A surface crowded with glutamates and aspartates, yet interrupted by leucines and isoleucines, poses a mixed chemical problem. A binder has to cover the greasy side chains without stranding the charges beside them, and here it also meets a strand edge whose backbone offers hydrogen bonds. The site belongs to a bacterial DUF177 domain-containing protein.

Target sequence: MRLFIEQIKEPQNIAFEFCPEECDVPEDIGALTKPIRFEAHVERIQQDIHISGRIAAQVQMTCSRCLMPHKERLDEPFEVMYLPGAVDEKKNLEEIELEEEDLNVSYYHGDFISLTDLVREQLLLMLPIKPLCRENCKGLCPSCGKDLNEGECQCSLDIGDPRLSVLKKLLHT

The starting design, a 67-residue minibinder: QIIIYIKLGNPTKKQLIQLYRFFRRLLEEGDRLRVIVKIDPDIDDEIYALFLRIVRYFSDVTVERVQ

The predicted pose of the binder on its target:
């Protein structure tokens, strides 16, 4: 999906659905399970393009604590500003130096903005780095792998109950 | 191949998206990128993880972290 710069004459509202295959999000980050909804307001101020709106997705992820698959709905606002980029500015360079300050401005090059690329980059930002199936997930016991959300395990008891001492002997640690 | 030298402290998410767009633009011409990056050791863990997510998105990008 492309937004042609010369066709942006008045402020306008746009809405699209993107299929998961178009978004090309790596499955190890998250598997998109439904069409992605994109709604935006687009304005042009001279040659600068301002796009703001919301992206909604449903994603299946693996809990970072208990490793169970779970689905989440994400519905996040976004805002981007595109300035016109210089043609051929970097074309012949074999070595480029970038500092953090060089990354403060968004540019568009040519005569369109790819909305597919915009949705993809926003999805990469909004998918959690450490997804959790629930806010207070207790995770797995590091010794035996028991899901601690389902109950306690015996692995952390080093003292006390004589019956546990017999079990330690049988395990032959 | 294009060699990119990057110096990052604790970049914002918006700055990381600009890096993603910059890589994508260079790769449109069929180039490969070798990224040599110096990153402040006090970088936020979440921001560093997001940086790695962005770099690893591209198959034609290699990254070497330097001191």

Every structure and binding outcome here is computed, with nothing measured at the bench.

In the starting model, the binder's first strand pairs with the target backbone from E94 to E100. Its first helix lies across target L103, S106 and E121, and its second reaches target P26, L124 and I129. Each trial makes one or more replacements in the incumbent, the best design so far.

Trial 1 is L19A, in the first helix, and this variant is predicted to be no different from the incumbent in binding. The binder's leucine rests against target L103, whereas alanine only grazes L103 and L98. Binder L8 picks up a contact with target L103, which may make up for the loss. The starting design stays.

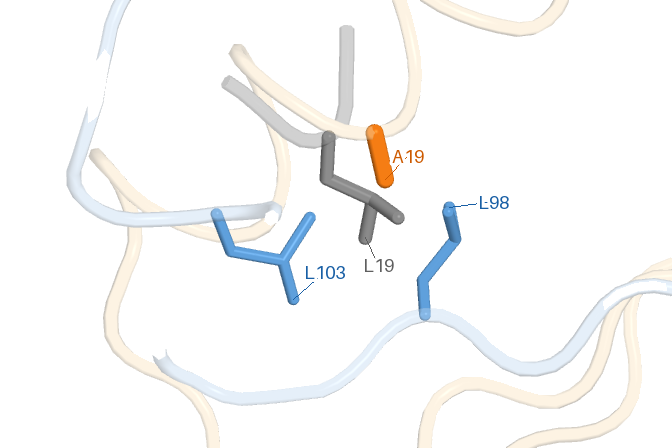
L19A near target L98 and L103, with the old side chain in gray, the new one in orange and target residues in blue. In every panel, a dashed line is a polar contact in that particular model; the text goes by what most predictions agree on, which may be fewer bonds.

If we introduce K13V, Q15R, Y20E and Y57R in trial 2, the prediction is far looser binding. No reliable bound arrangement emerges, so the new contacts are unknown. Previously, binder Q15 hydrogen-bonded to target E100 and N104, and binder Y57 to target D24. A glutamate at binder position 20 could also repel target E121, but the blame cannot be apportioned.

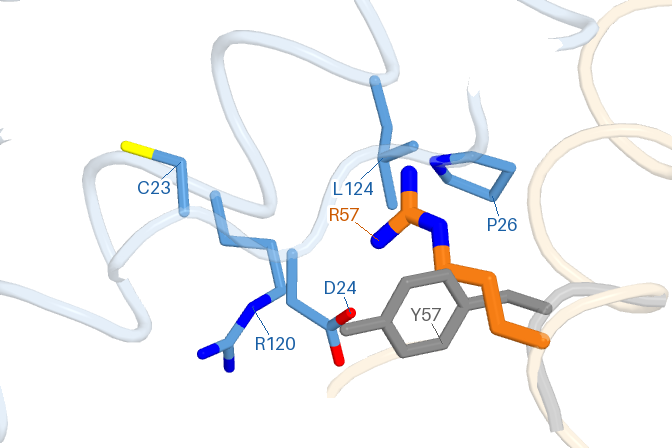
Y57R, with the variant laid onto the earlier design's pose, near target D24, P26, R120 and L124.

The Q18W variant of trial 3 is expected to bind the target about as well. Glutamine, on the first helix, hydrogen-bonds to target S106. Tryptophan gives that up, spreads over target L98 and L103 through V105, and bonds to the V105 backbone. Broader coverage seems to balance the lost polar contacts, and Q18 remains.

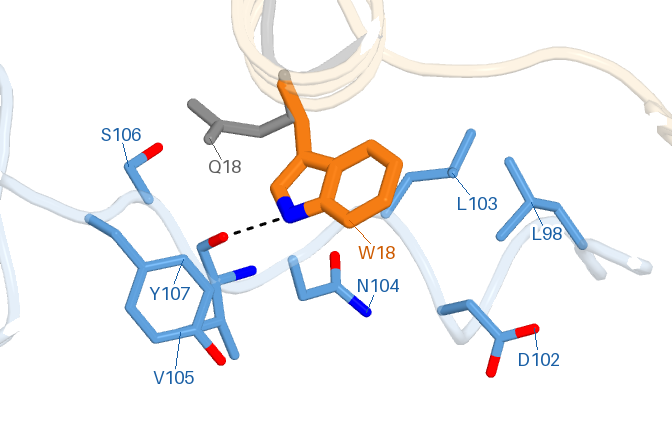
Q18W among target L98, L103, N104, V105 and S106.

In trial 4, the computed effect of L8K with Q15A is a large reduction in binding. Alanine still touches target L103 but cannot make glutamine's hydrogen bonds to target E100 and N104. Binder L8, on the first strand, only brushes the target, and lysine finds no lasting partner there. Either the missing bonds or a charge in place of leucine could be responsible.

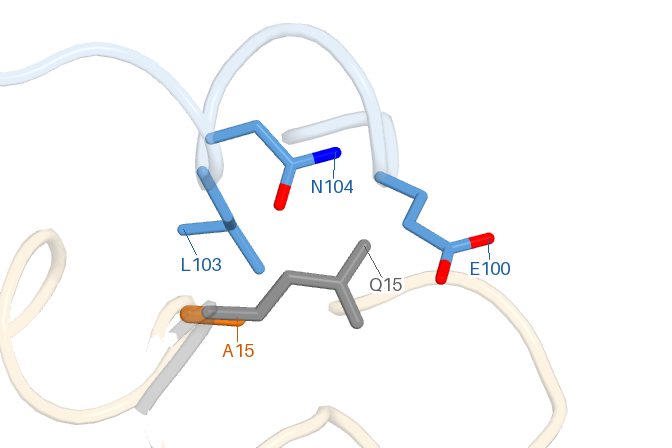
Q15A beside target E100, L103 and N104.

The short version for trial 5, I2K with R53W: better predicted binding. On the first strand, lysine trades isoleucine's contact with target I96 for hydrogen bonds to the backbone of target K91 and L93. On the second helix, tryptophan drops arginine's bonds to the target backbone and lies against target P26, I29 and L124, a nonpolar patch that suits a large ring. Either could supply the gain, and both enter the incumbent.

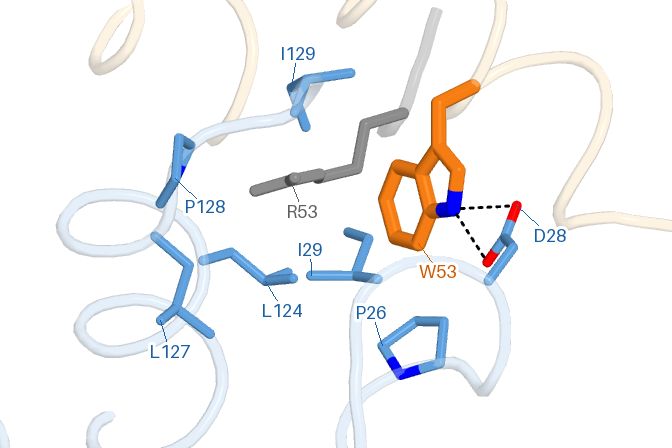
R53W among target P26, I29, L124, L127 and P128.

Trial 6 makes I17R, giving a weaker predicted binder than the incumbent. Isoleucine on the first helix contacts target E121, L124 and L125. Arginine loses L124 and makes no salt bridge with E121, while binder K13 lets go of target L125. In this setting, the charge apparently fails to repay the lost nonpolar contact.

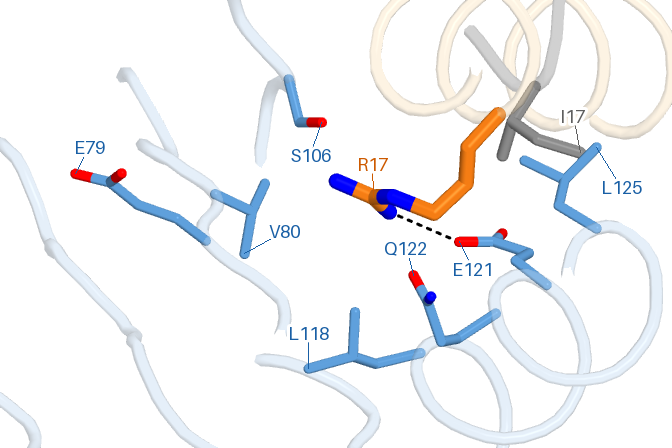
I17R near target E79, E121, Q122 and L125.

If we introduce I4V, I17R, Q18N and W53R together in trial 7, we see tighter modelled binding. Binder R17 now hydrogen-bonds to target Q122 and the E79 backbone. Binder N18 bonds to the backbone of target L103, and binder V4 keeps the contact with target L98. The restored R53 again engages the backbone of target L124, L127 and P128.

All four are carried forward. Arginine at position 17 hurt the prediction on its own, so its companions may help it settle, or may simply outweigh its cost.

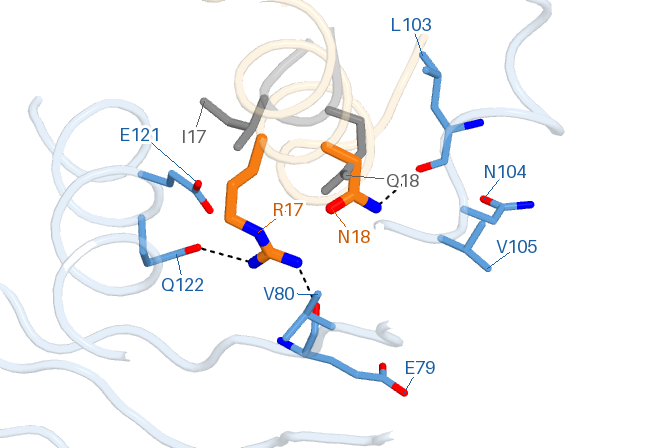
I17R and Q18N near target E79, L103, V105, E121 and Q122.

Trial 8's variant, K13S with L19F, is predicted to bind the target far worse. Binder position 13 is at the fringe of the interface either way, and phenylalanine adds target L98 to the existing L103 contact. Elsewhere, binder R24 loses its salt bridge to target E121. The larger ring might nudge the helix, though its effect cannot be separated from the serine's.

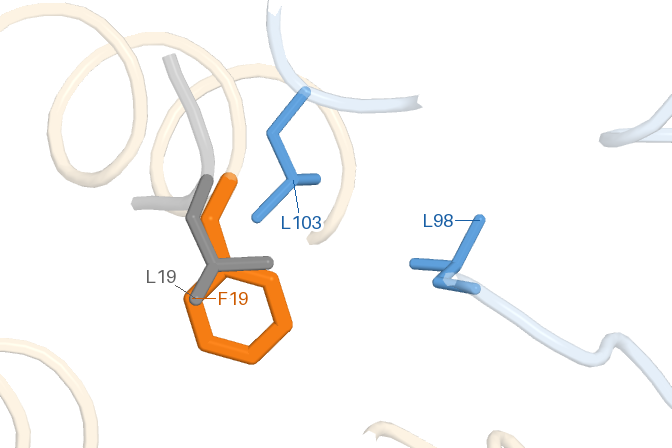
L19F beside target L98 and L103.

For K7R with L8N in trial 9, the modelled effect on binding is a steep reduction. Arginine gains a salt bridge with target E97, but the backbone hydrogen bond between binder position 7 and target L98 disappears, as do those from binder G9 and N10 to target E100. A new charge pair seems poor compensation for loosening the end of the strand.

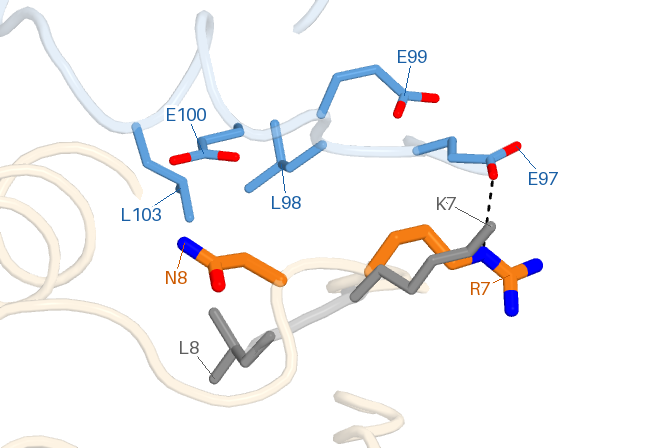
K7R and L8N along target E97, L98, E99, E100 and L103.

The short version for L19W, trial 10: binding is expected to worsen. Tryptophan touches target L103 just as leucine does, and binder R21 loses a hydrogen bond to target S106 while binder N18 gains one. These contacts explain little. Since alanine was tolerated earlier and phenylalanine was part of a losing pair, limited room is a reasonable guess.

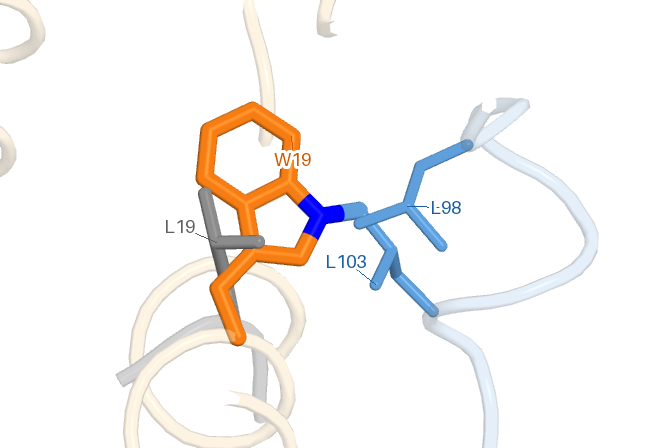
L19W next to target L98 and L103.

The E29L variant in trial 11 is computed to match the incumbent in binding. The binder's glutamate has no consistent target partner, and leucine only skims target K91. This part of the first helix appears too peripheral to matter much, and the glutamate stays.

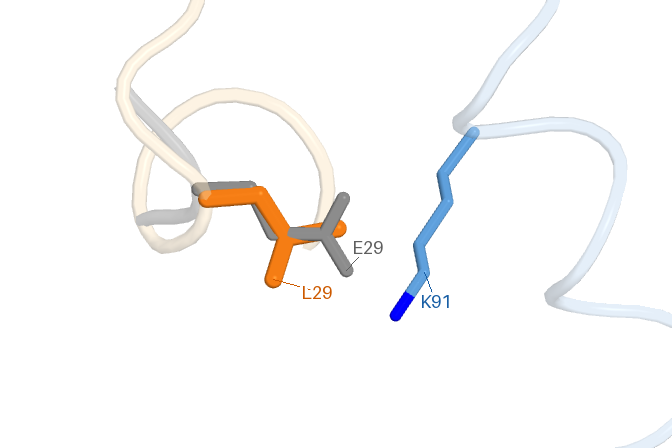
E29L near target K91.

If we introduce Y5R and N18T in trial 12, predicted binding holds steady. Arginine loses tyrosine's contact with target E95 but preserves the backbone pairing with target I96 and L98, which may be this position's main job. Threonine, like asparagine, bonds to the backbone of target L103. Neither replacement is kept.

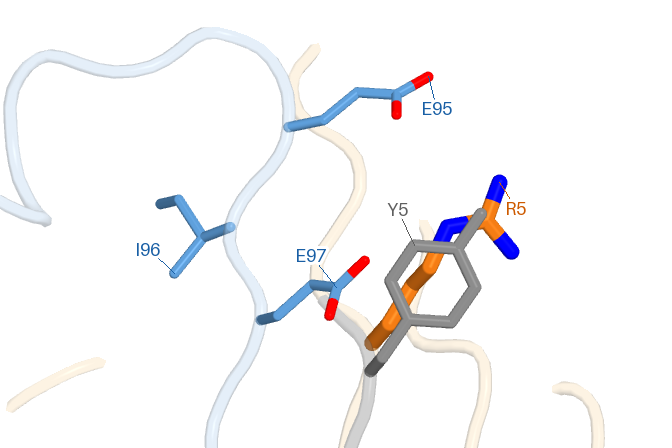
Y5R alongside target E95, I96 and E97.

The Y20Q variant of trial 13 binds the target better in the model. Glutamine keeps tyrosine's contacts with target E121 and L124 and adds a hydrogen bond to the E121 backbone. A slimmer, flexible amide plausibly fits against this target helix more comfortably than a rigid ring. As the only replacement, it earns the credit and joins the incumbent.

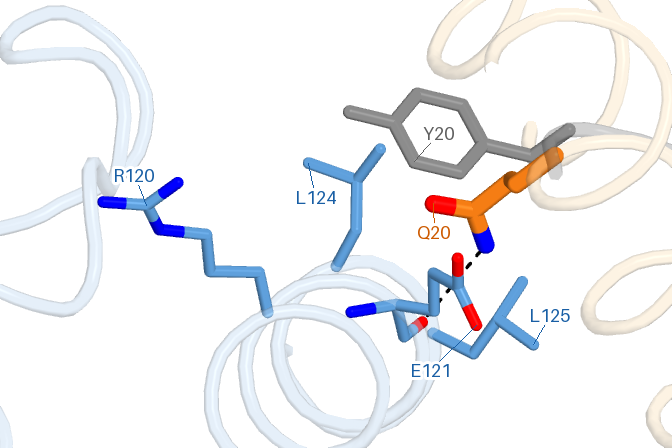
Y20Q against target R120, E121, L124 and L125.

In trial 14, the predicted effect of A49M on binding is neutral. Alanine on the second helix already meets target I129, and the longer methionine finds no further partner. The extra nonpolar bulk seems to buy nothing, so alanine stays.

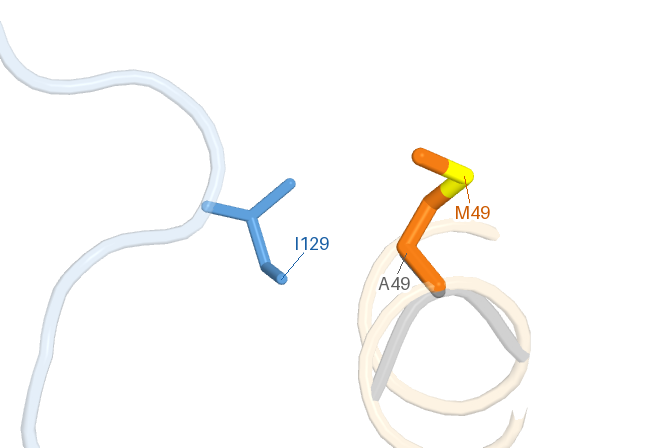
A49M beside target I129.

The short version for P11M with R24K, trial 15: no expected change in binding. Methionine keeps the loop's contact with target E100 and reaches target L103. Lysine retains arginine's salt bridge to target D117, loses the one to E121, and still sits near the positive target R120. Small gains and losses may cancel, and the incumbent stands.

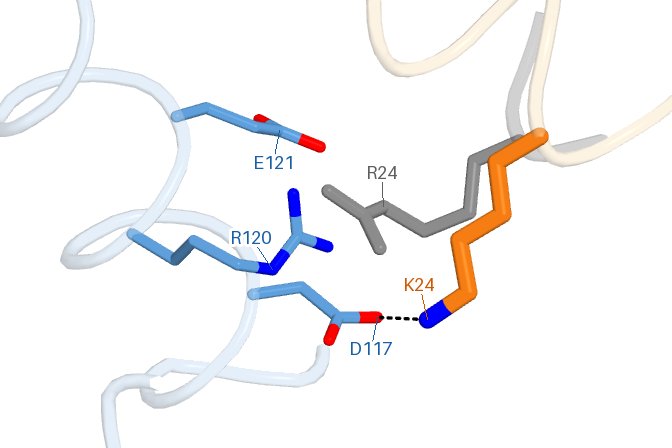
R24K near target D117, R120 and E121.

Trial 16 combines L8A, K14V, L16Q and L26F, and the variant is a far weaker predicted binder. Glutamine largely gives up binder L16's contact with target L125, while phenylalanine meets target K91 and I96 as leucine did. Binder positions 8 and 14 remain marginal contacts. Removing leucines could weaken the interface or the binder's own core, and new salt bridges from binder K7 to target E97 and E99 do not rescue it.

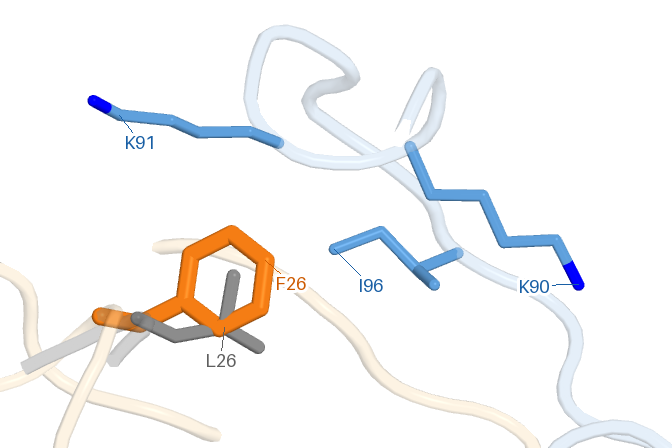
L26F beside target K90, K91 and I96.

If we introduce K2Y, I3N, K14S and L19W in trial 17, modelled binding is much looser. Tyrosine adds contacts with target L93 and I96, asparagine adds a hydrogen bond to target E95, and serine stays at the margin. However, binder K7 loses its backbone pairing with target L98. Tryptophan, still against target L103, is a suspect given trial 10, but may not explain the whole drop.

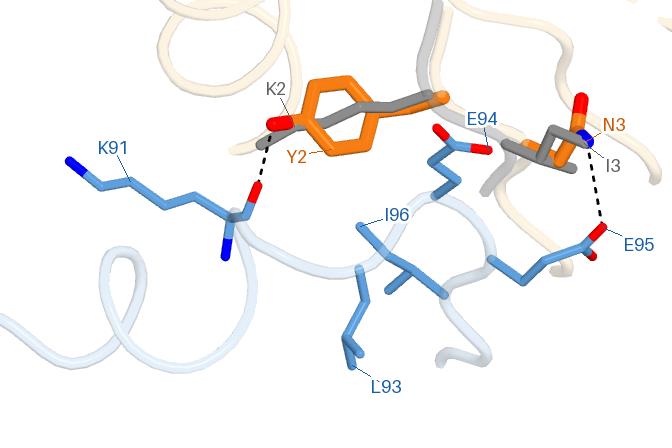
K2Y and I3N along target K91, L93, E94, E95 and I96.

The K14Q variant of trial 18 is predicted to bind about as well as the incumbent. Both side chains make only glancing contact with target E79 and L103, so the positive charge apparently contributes little here. The replacement is not adopted.

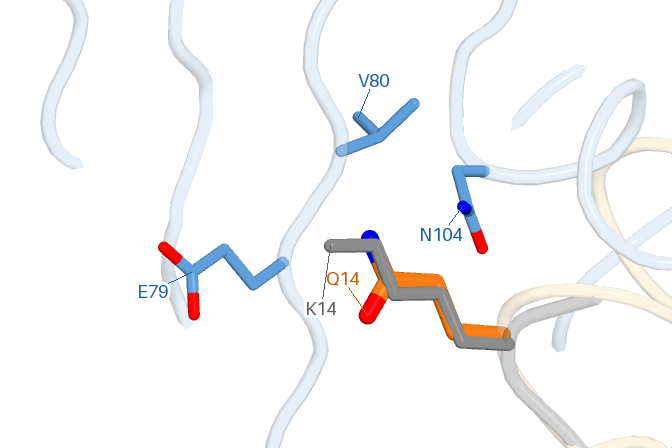
K14Q near target E79, V80 and N104.

The best design overall is the one from trial 13, with far better predicted binding than the start and a confidently modelled interface. It carries I2K, I4V, I17R, Q18N and Y20Q, with position 53 back at its original arginine.

Final sequence: QKIVYIKLGNPTKKQLRNLQRFFRRLLEEGDRLRVIVKIDPDIDDEIYALFLRIVRYFSDVTVERVQ

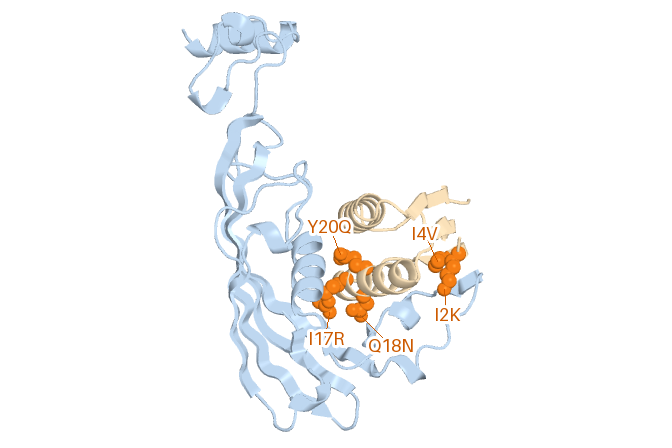
The whole final complex, with the target in pale blue, the binder in pale orange and side chains that differ from the start as orange spheres.

The predictions favor, first, an intact strand pairing. Binder positions 3, 5 and 7 bond through their backbones to target E94, I96 and L98, and the following loop holds target E100. Nonpolar side chains at binder positions 4, 6, 22 and 26 cover target I96 and L98, while lysine at position 2 reaches the target backbone at K91.

Along the first helix, they favor hydrogen-bonding side chains at binder positions 15, 18 and 20, with glutamine at 20 the only improvement shown in isolation. Leucines at 16 and 19 meet target L125 and L103, and a positive residue at 24 pairs with target D117. Arginine at 17 depends on context, appearing in a gain when it reaches target E79 and Q122. On the second helix, binder A49, L50 and I54 cover the patch formed by target L125 and I129, and binder Y57 bonds to target D24. Binder R53 grips the target backbone around L127, though tryptophan there also featured in an improvement.

The predictions disfavor large aromatic rings at binder position 19, and added salt bridges that come at the price of backbone pairing. Binder L8 and Q15 also deserve caution: every variant replacing either fares far worse, although always with other replacements present. L8 hardly meets the target at all, so a sparse set of contacts is no guarantee that a residue is free to change.